The starting design is a 70-residue minibinder with a short strand near its N-terminus, followed by three helices. It has no reliably predicted position on its target, the DNA-binding protein HU from Candidatus Omnitrophota. All structures and mutational effects described here are computed, not measured.

Target sequence: MNKAEFIGSIVKIGKYGTKAEATKAYESVISAFTDRLSRGTAKQRVVRLPELGTFQMKTRKARKGRNPQTGKTIKIASKKVVTFRSGKNLLTSL

Starting design: GPPLEFEFPVPSPEEIQEEQGVSPEEARERMLAVLREKVAAGIRFYFALKNGDLEAAREPLEWMRRQAAQ

Predicted structure:
């Protein structure tokens, strides 16, 4: 299911009058997730919804390595990882 | 059933700056765009599975598999 198909489901389930209204609602939900996951302390970068699950942003630390072809020390940049863990209530419907 | 866990990388702003040669502000905006796409795909995937619609789950699953291979 792509974005357009999912928004169509939102129109039907939410009984929105227009696709534009459902799109705005969808984008607001995604923006709320993104905002929470990208701001604040590591403990604050969590979205918990019991009916769905938990999204969390984690940071893997930067480290140093060596380029085996040149022998030069290289910096391996820190990386961010988004994790999702399904909630118990979601699993009971699968 | 057991909890499903999924994770996928989001490039850091520093990585984007180095690879794409953009300002710190632009790098953060590009990181947020990637984060938005990955969150959205995960939500669509779970909605399809919850409704038992395996065809609807195919596109977000293929997308997530490509991201996990990185």
């Amino acid at each position: 299911m792509n974005k357009a198909e999912f928004i169509g489901s939102i129109v039907k389930i939410g009984k929105y009058g227009t696709k534009a209204e459902a799109t705005k609602a969808y984008e607001s939900v995604i923006s709320a997730f993104t905002d929470r996951l990208s701001r604040g302390t590591a403990k604050q970068r969590v979205v918990r919804l019991p009916e769905l699950g938990t999204f969390q942003m984690k940071t893997r630390k930067a480290r140093k390595g060596r380029n085996p072809q040149t022998g030069k020390t290289i910096k391996i940049a820190s990386k961010k990882v988004v994790t999702f863990r399904s909630g118990k209530n979601l699993l009971t419907s699968l | 059933g057991p909890p499903l866990e999924f994770e996928f990388p989001v490039p850091s702003p520093e990585e984007i700056q180095e690879e794409q040669g953009v300002s710190p502000e632009e790098a953060r905006e590009r990181m947020l765009a990637v984060l938005r796409e990955k969150v959205a795909a995960g939500i669509r995937f779970y909605f399809a599975l919850k409704n038992g619609d395996l065809e609807a789950a195919r596109e977000p699953l293929e997308w997530m598999r490509r991201q996990a291979a990185q």

Mutations are always in the binder. Each step is compared with the baseline, the best design up to that point, and its mutations are kept only if they improve on it.

Step 1 examines F6L/V10W for binding to the target, and the predicted result is a loss relative to the baseline. The mutations remove an aromatic ring from the strand and put a bulky one in the following loop. Neither design is placed with confidence, so the loss cannot be traced to any contact.

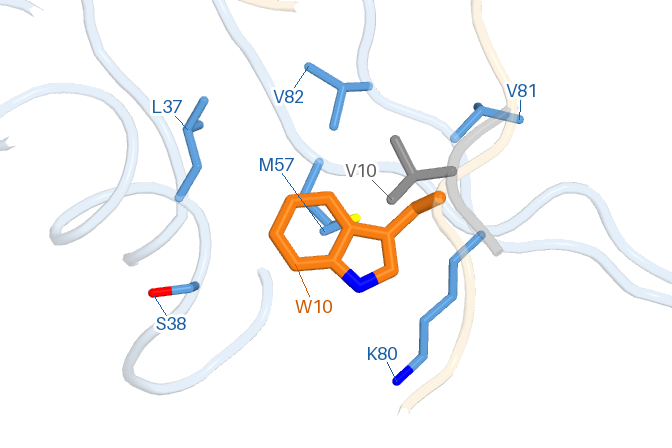
V10W near target M57, K80, V81 and V82, with the old side chain in gray, the new one in orange and target residues in blue. Only one of the repeated predictions is pictured each time, with dashes for its possible hydrogen bonds; some don't hold up in repeat predictions, and the text doesn't count them.

In step 2, P2K/R36N ties with the baseline on predicted affinity. A positive charge is added at the N-terminus and another is removed from helix 2, and the binder's position remains uncertain.

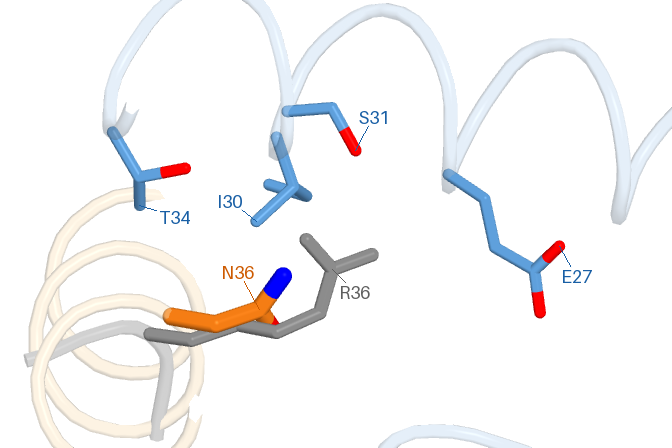
R36N with target E27, I30, S31 and T34.

Step 3 tests R36M/A40V, and of the two designs the baseline is predicted to be the better binder. Both mutations make helix 2 more hydrophobic, but no defined interface emerges to explain the result.

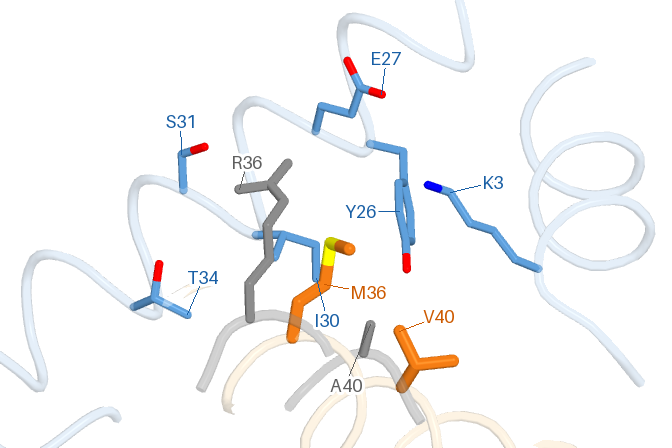
R36M/A40V with target K3, Y26, E27, I30, S31 and T34.

For F6L/A57V, in step 4, computed binding is on a par with the baseline. These nonpolar substitutions in the strand and helix 3 again leave the complex unresolved.

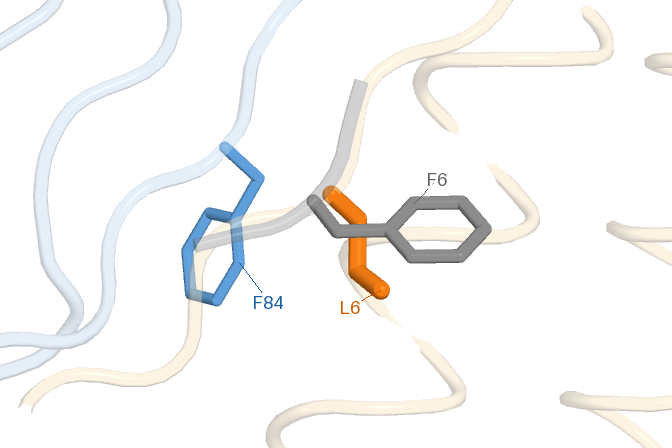
F6L beside target F84.

In step 5, L32E matches the baseline in predicted affinity. Exchanging a hydrophobic side chain on helix 2 for an acidic one does not settle the binder on the target.

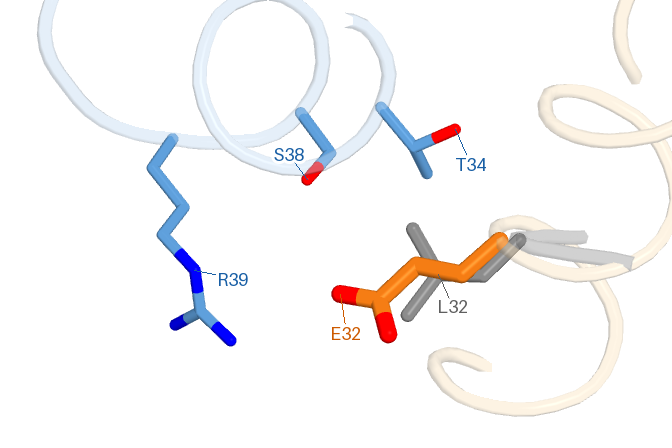
L32E with target T34, S38 and R39.

Step 6 introduces Y46F, and the variant is predicted to be by far the better binder. The complex now has a defined arrangement, in which F46 on helix 2 lies against target L52, F84, R85, S86 and L90, where the target's strands meet its C-terminal helix. The only chemical change is removal of a hydroxyl. Burying a hydroxyl without a hydrogen-bond partner is costly, which may be why this largely nonpolar site favors phenylalanine. Y46F is carried forward.

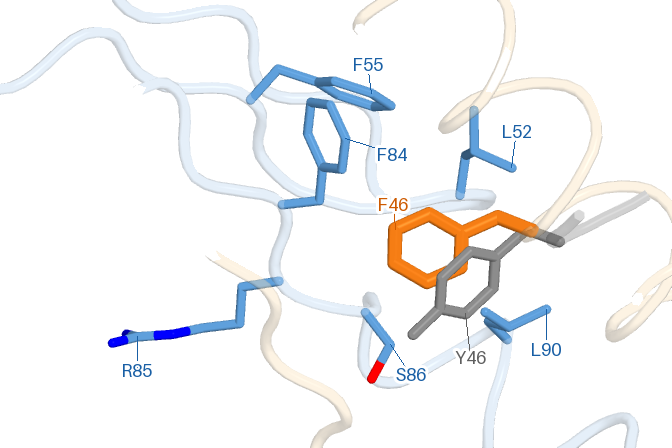
Y46F with target L52, F55, F84, R85, S86 and L90.

With R44E, in step 7, predicted binding falls below the baseline. On helix 2, R44 hydrogen-bonds to the backbone of target M1 and lies along target M1, N2 and F6. The glutamate stays against target F6 and finds a hydrogen bond to target Y26, while binder L49 rests on target L94. These contacts apparently do not replace arginine's hold on the target's N-terminus.

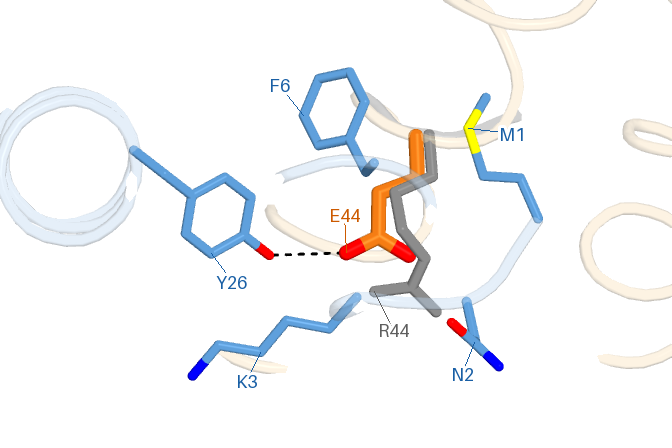
R44E with target M1, N2, K3, F6 and Y26.

In step 8, E5R/L49K loses to the baseline on computed affinity. In the strand, E5 lies against target R85, whereas R5 sits near the like charge of target K58. On helix 2, a leucine grazing target L90 and L94 becomes a lysine resting on L94. Binder P3 gains target L91, but binder V10, K38 and R44 lose packing on target M57, V82 and M1, respectively. Repulsion from this basic surface is a plausible cause, although the two mutations are not separated.

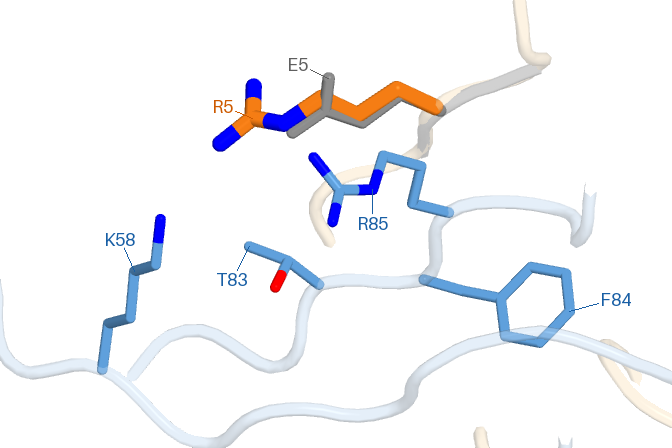
E5R with target K58, T83, F84 and R85.

Step 9 tests E7S, and neither design is predicted to bind appreciably better. In the strand, E7 forms a salt bridge with target R60 and packs against target V81 and T83. The serine instead hydrogen-bonds to T83, and binder E5, F46 and E59 pick up target T83, F55 and M1, respectively. The salt bridge thus seems replaceable. The baseline keeps E7.

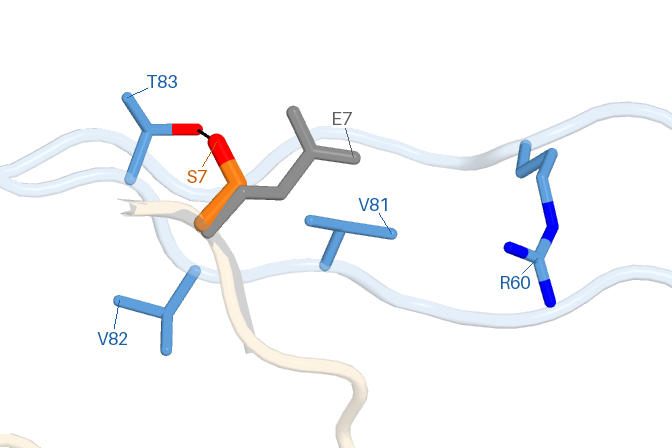
E7S with target R60, V81, V82 and T83.

For V10F/M64L, in step 10, the predicted result is a gain over the baseline. F10 retains valine's backbone hydrogen bond to target K80 and its packing on K80 and V82, while trading target M57 for V81. Nearby, binder S12 now packs on target S78 and hydrogen-bonds to its backbone, and binder E15 reaches target A77. On helix 3, M64 touches target F84, but L64 has no stable partner. The longer contact along the target chain may help, though neither mutation can be credited alone. Both are carried forward.

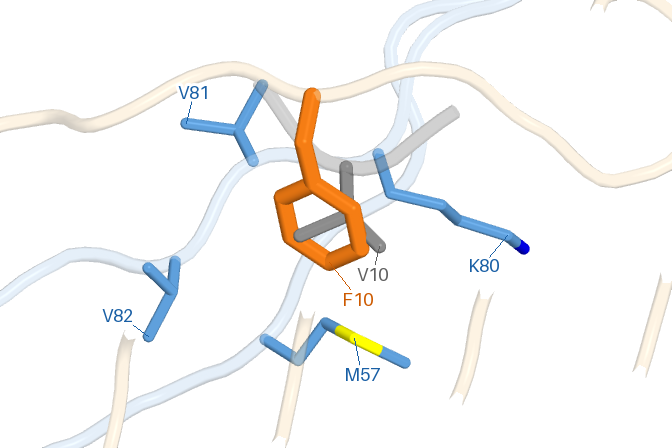
V10F with target M57, K80, V81 and V82.

In step 11, R44M/E59K trails the baseline in predicted affinity. M44 packs on target M1, K3 and F6 but cannot make arginine's hydrogen bond to the M1 backbone. On helix 3, E59 rests on target N2, whereas K59 only brushes target M1. As with R44E, losing the hydrogen bond may matter, but here the charge reversal at position 59 could also contribute.

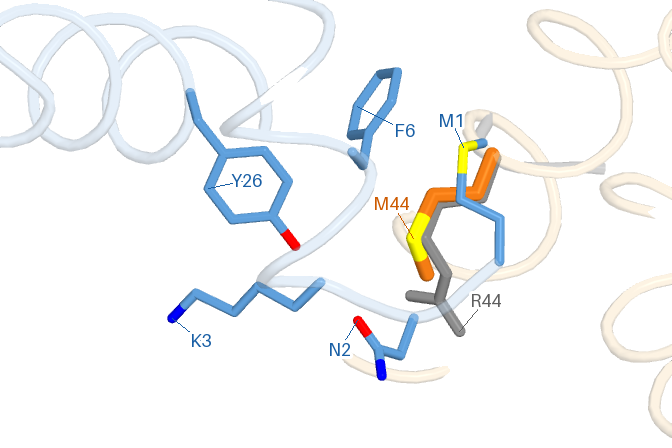
R44M with target M1, N2, K3, F6 and Y26.

Step 12 tests R44G, and the baseline is predicted to be much the better binder. With the side chain that engages target M1, N2 and F6 gone, the binder can no longer be placed reliably. Glutamate and methionine both retain some packing and cost less, which suggests that bulk matters here as well as hydrogen bonding. Glycine may also destabilize helix 2.

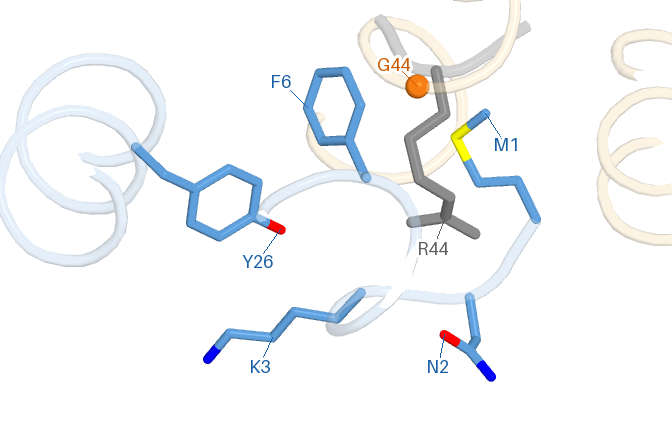
R44G with target M1, N2, K3, F6 and Y26.

With L4A, in step 13, computed binding declines from the baseline. Both residues, which sit just before the strand, make the same backbone hydrogen bonds to target S86, so local contacts do not explain the loss. Farther away, binder S12 and L35 lose packing on target S78 and L37, respectively, hinting at a shift in how the binder sits.

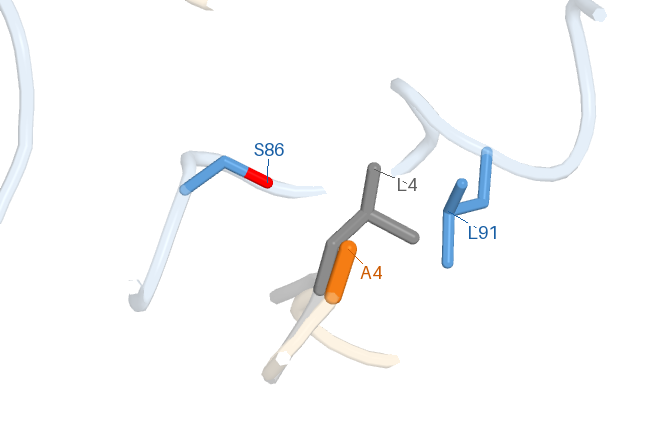
L4A with target S86 and L91.

In step 14, F8L/F10V beats the baseline on predicted affinity. L8 keeps the strand's backbone hydrogen bond to target V82, but its side chain packs on target F84 rather than V82. The restored V10 regains target M57 and keeps target V82 and the backbone bond to K80. Binder F6 now also packs on target F84, and binder R36 gains a salt bridge with target E27 and contact with T34. Binder S12, E15 and A40 lose packing on target S78, A77 and I30. The smaller side chains may let the strand and helix 2 seat better together. Both mutations are carried forward, so the gain in step 10 is evidently no reason to regard F10 as essential.

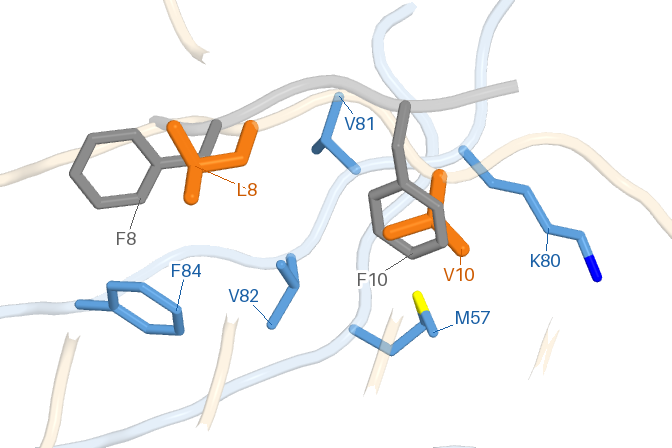
F8L/F10V with target M57, K80, V81, V82 and F84.

Step 15 tests G42S/F47S, and the baseline is the stronger predicted binder by a wide margin. On helix 2, F47 spreads over target M1, F6, S9 and I13, whereas S47 reaches only F6. G42 lies just within reach of target F55 and F84, and S42 presses on F55. Despite some new contacts elsewhere, binder I43 loses target F55, L8 slips from target F84 to V82, and E7 loses target V81. Lost hydrophobic coverage at position 47 and crowding at position 42 could both contribute.

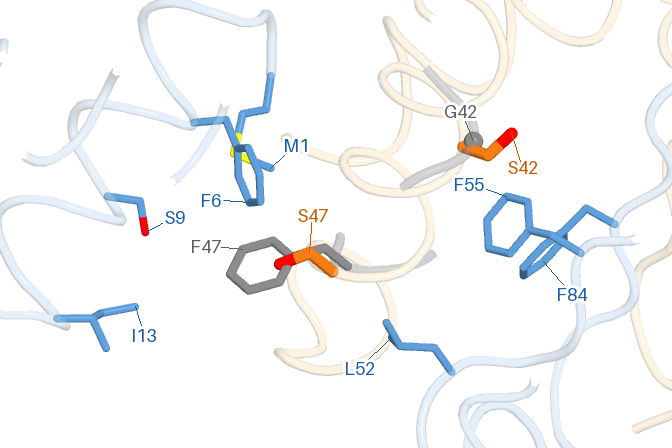
G42S/F47S with target M1, F6, S9, I13, L52, F55 and F84.

For F6L/P9I, in step 16, the predicted result is a large loss relative to the baseline. L6 keeps the backbone hydrogen bond to target F84 but not phenylalanine's packing against it. I9 packs on target K79 and V81, where proline only skims K80 and V81. Contacts are gained elsewhere too, but binder P3, E7 and V10 lose packing on target R85, T83 and V82, respectively, suggesting a poorer fit along the strand. The tie for F6L/A57V in step 4 does not clear F6L, because that design has no defined interface to disrupt.

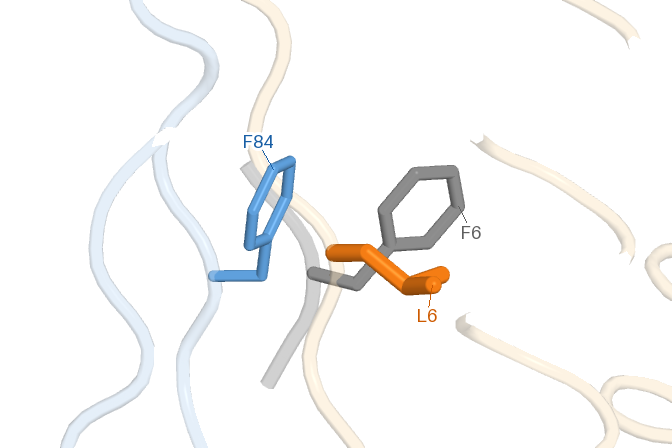
F6L beside target F84.

In step 17, I43L/F46H falls far short of the baseline in computed affinity. H46 hydrogen-bonds to the backbone of target E51 and L52 and still packs on L52 and L90, but gives up target F55, F84, R85 and S86. L43 keeps target F33 and F55 while exchanging target F6 for L52. Binder L8 and L64 also leave target F84, and the salt bridge from R36 to target E27 breaks, although new packing appears on target V82 and F55. As with tyrosine, a polar ring seems ill suited to position 46, but I43L may share responsibility.

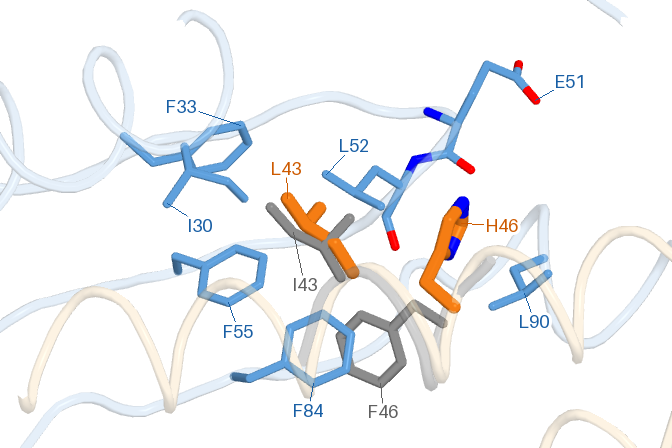
I43L/F46H with target I30, F33, E51, L52, F55, F84 and L90.

Step 18 tests G1Y, and the baseline is expected to be the better binder. The terminal glycine makes only a glancing contact with target L91, and the tyrosine finds no lasting partner. So small a change in contacts does little to explain the loss.

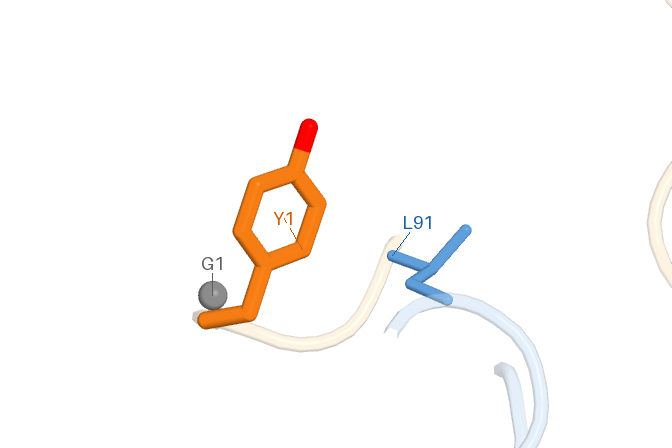
G1Y beside target L91.

With R36Q/A56P, in step 19, predicted binding is weaker than the baseline. R36 forms a salt bridge with target E27, hydrogen-bonds to S31 and packs on I30 and T34, while Q36 retains only I30. On helix 3, P56 loses alanine's backbone hydrogen bond to target M1, consistent with proline's lack of an amide hydrogen. Binder L64 also leaves target F84, and new contacts with target S38, I30 and K3 apparently do not compensate. Either mutation could account for the loss.

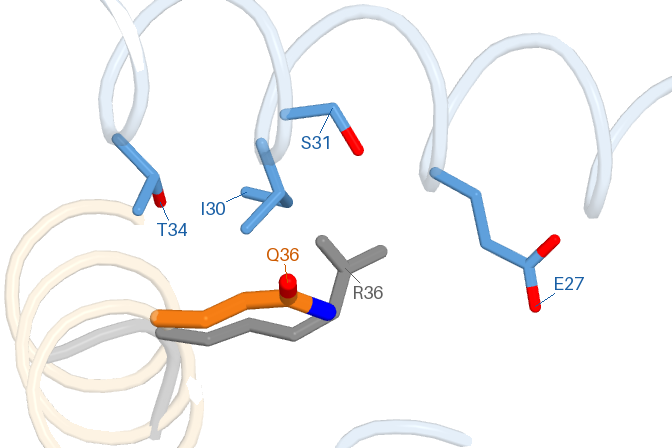
R36Q with target E27, I30, S31 and T34.

The best design overall is that of step 14, which differs from the start by F8L/Y46F/M64L. Its interface is modelled with confidence, and it is predicted to bind far better than the starting design.

Final design: GPPLEFELPVPSPEEIQEEQGVSPEEARERMLAVLREKVAAGIRFFFALKNGDLEAAREPLEWLRRQAAQ

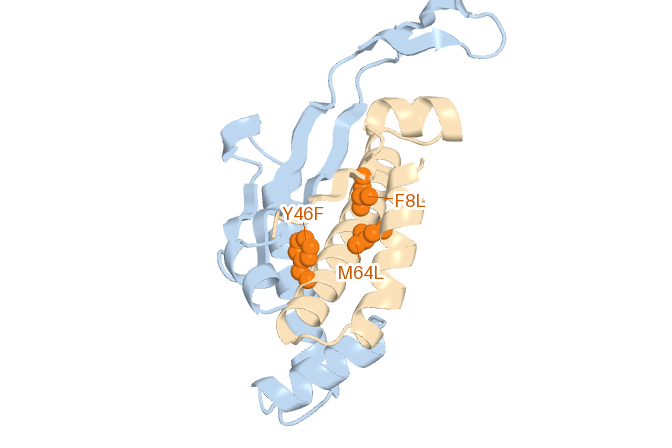
The final complex, with the target in pale blue, the binder in pale orange and the side chains that differ from the start as orange spheres.

On this target, the predictions favor a helix laid across a hydrophobic face, alongside a strand that pairs with the target's own. The clearest preference is for phenylalanine at binder position 46, against target L52, F55, F84 and L90. Beside it, I43 covers target F6, F33 and F55, and F47 covers target M1, F6 and I13, though these two are tested only in paired mutations. Position 44 favors arginine, which both packs on the target's N-terminus and hydrogen-bonds to it.

Binder positions 4, 6, 8 and 10 make backbone hydrogen bonds to target S86, F84, V82 and K80, respectively. The favored side chains there are L4, F6, L8 and V10, with F6, L8 and L64 gathered around target F84. At the edges, the best model pairs binder E5 with target R85 and binder R36 with target E27, while position 7 accepts serine as well as glutamate. The predictions argue against a polar ring at position 46, any of the tested replacements for R44, a smaller side chain at position 4 and tyrosine at position 1. Less directly, they disfavor a small polar residue at position 47, proline at position 56 and positive charge facing the target's basic strands.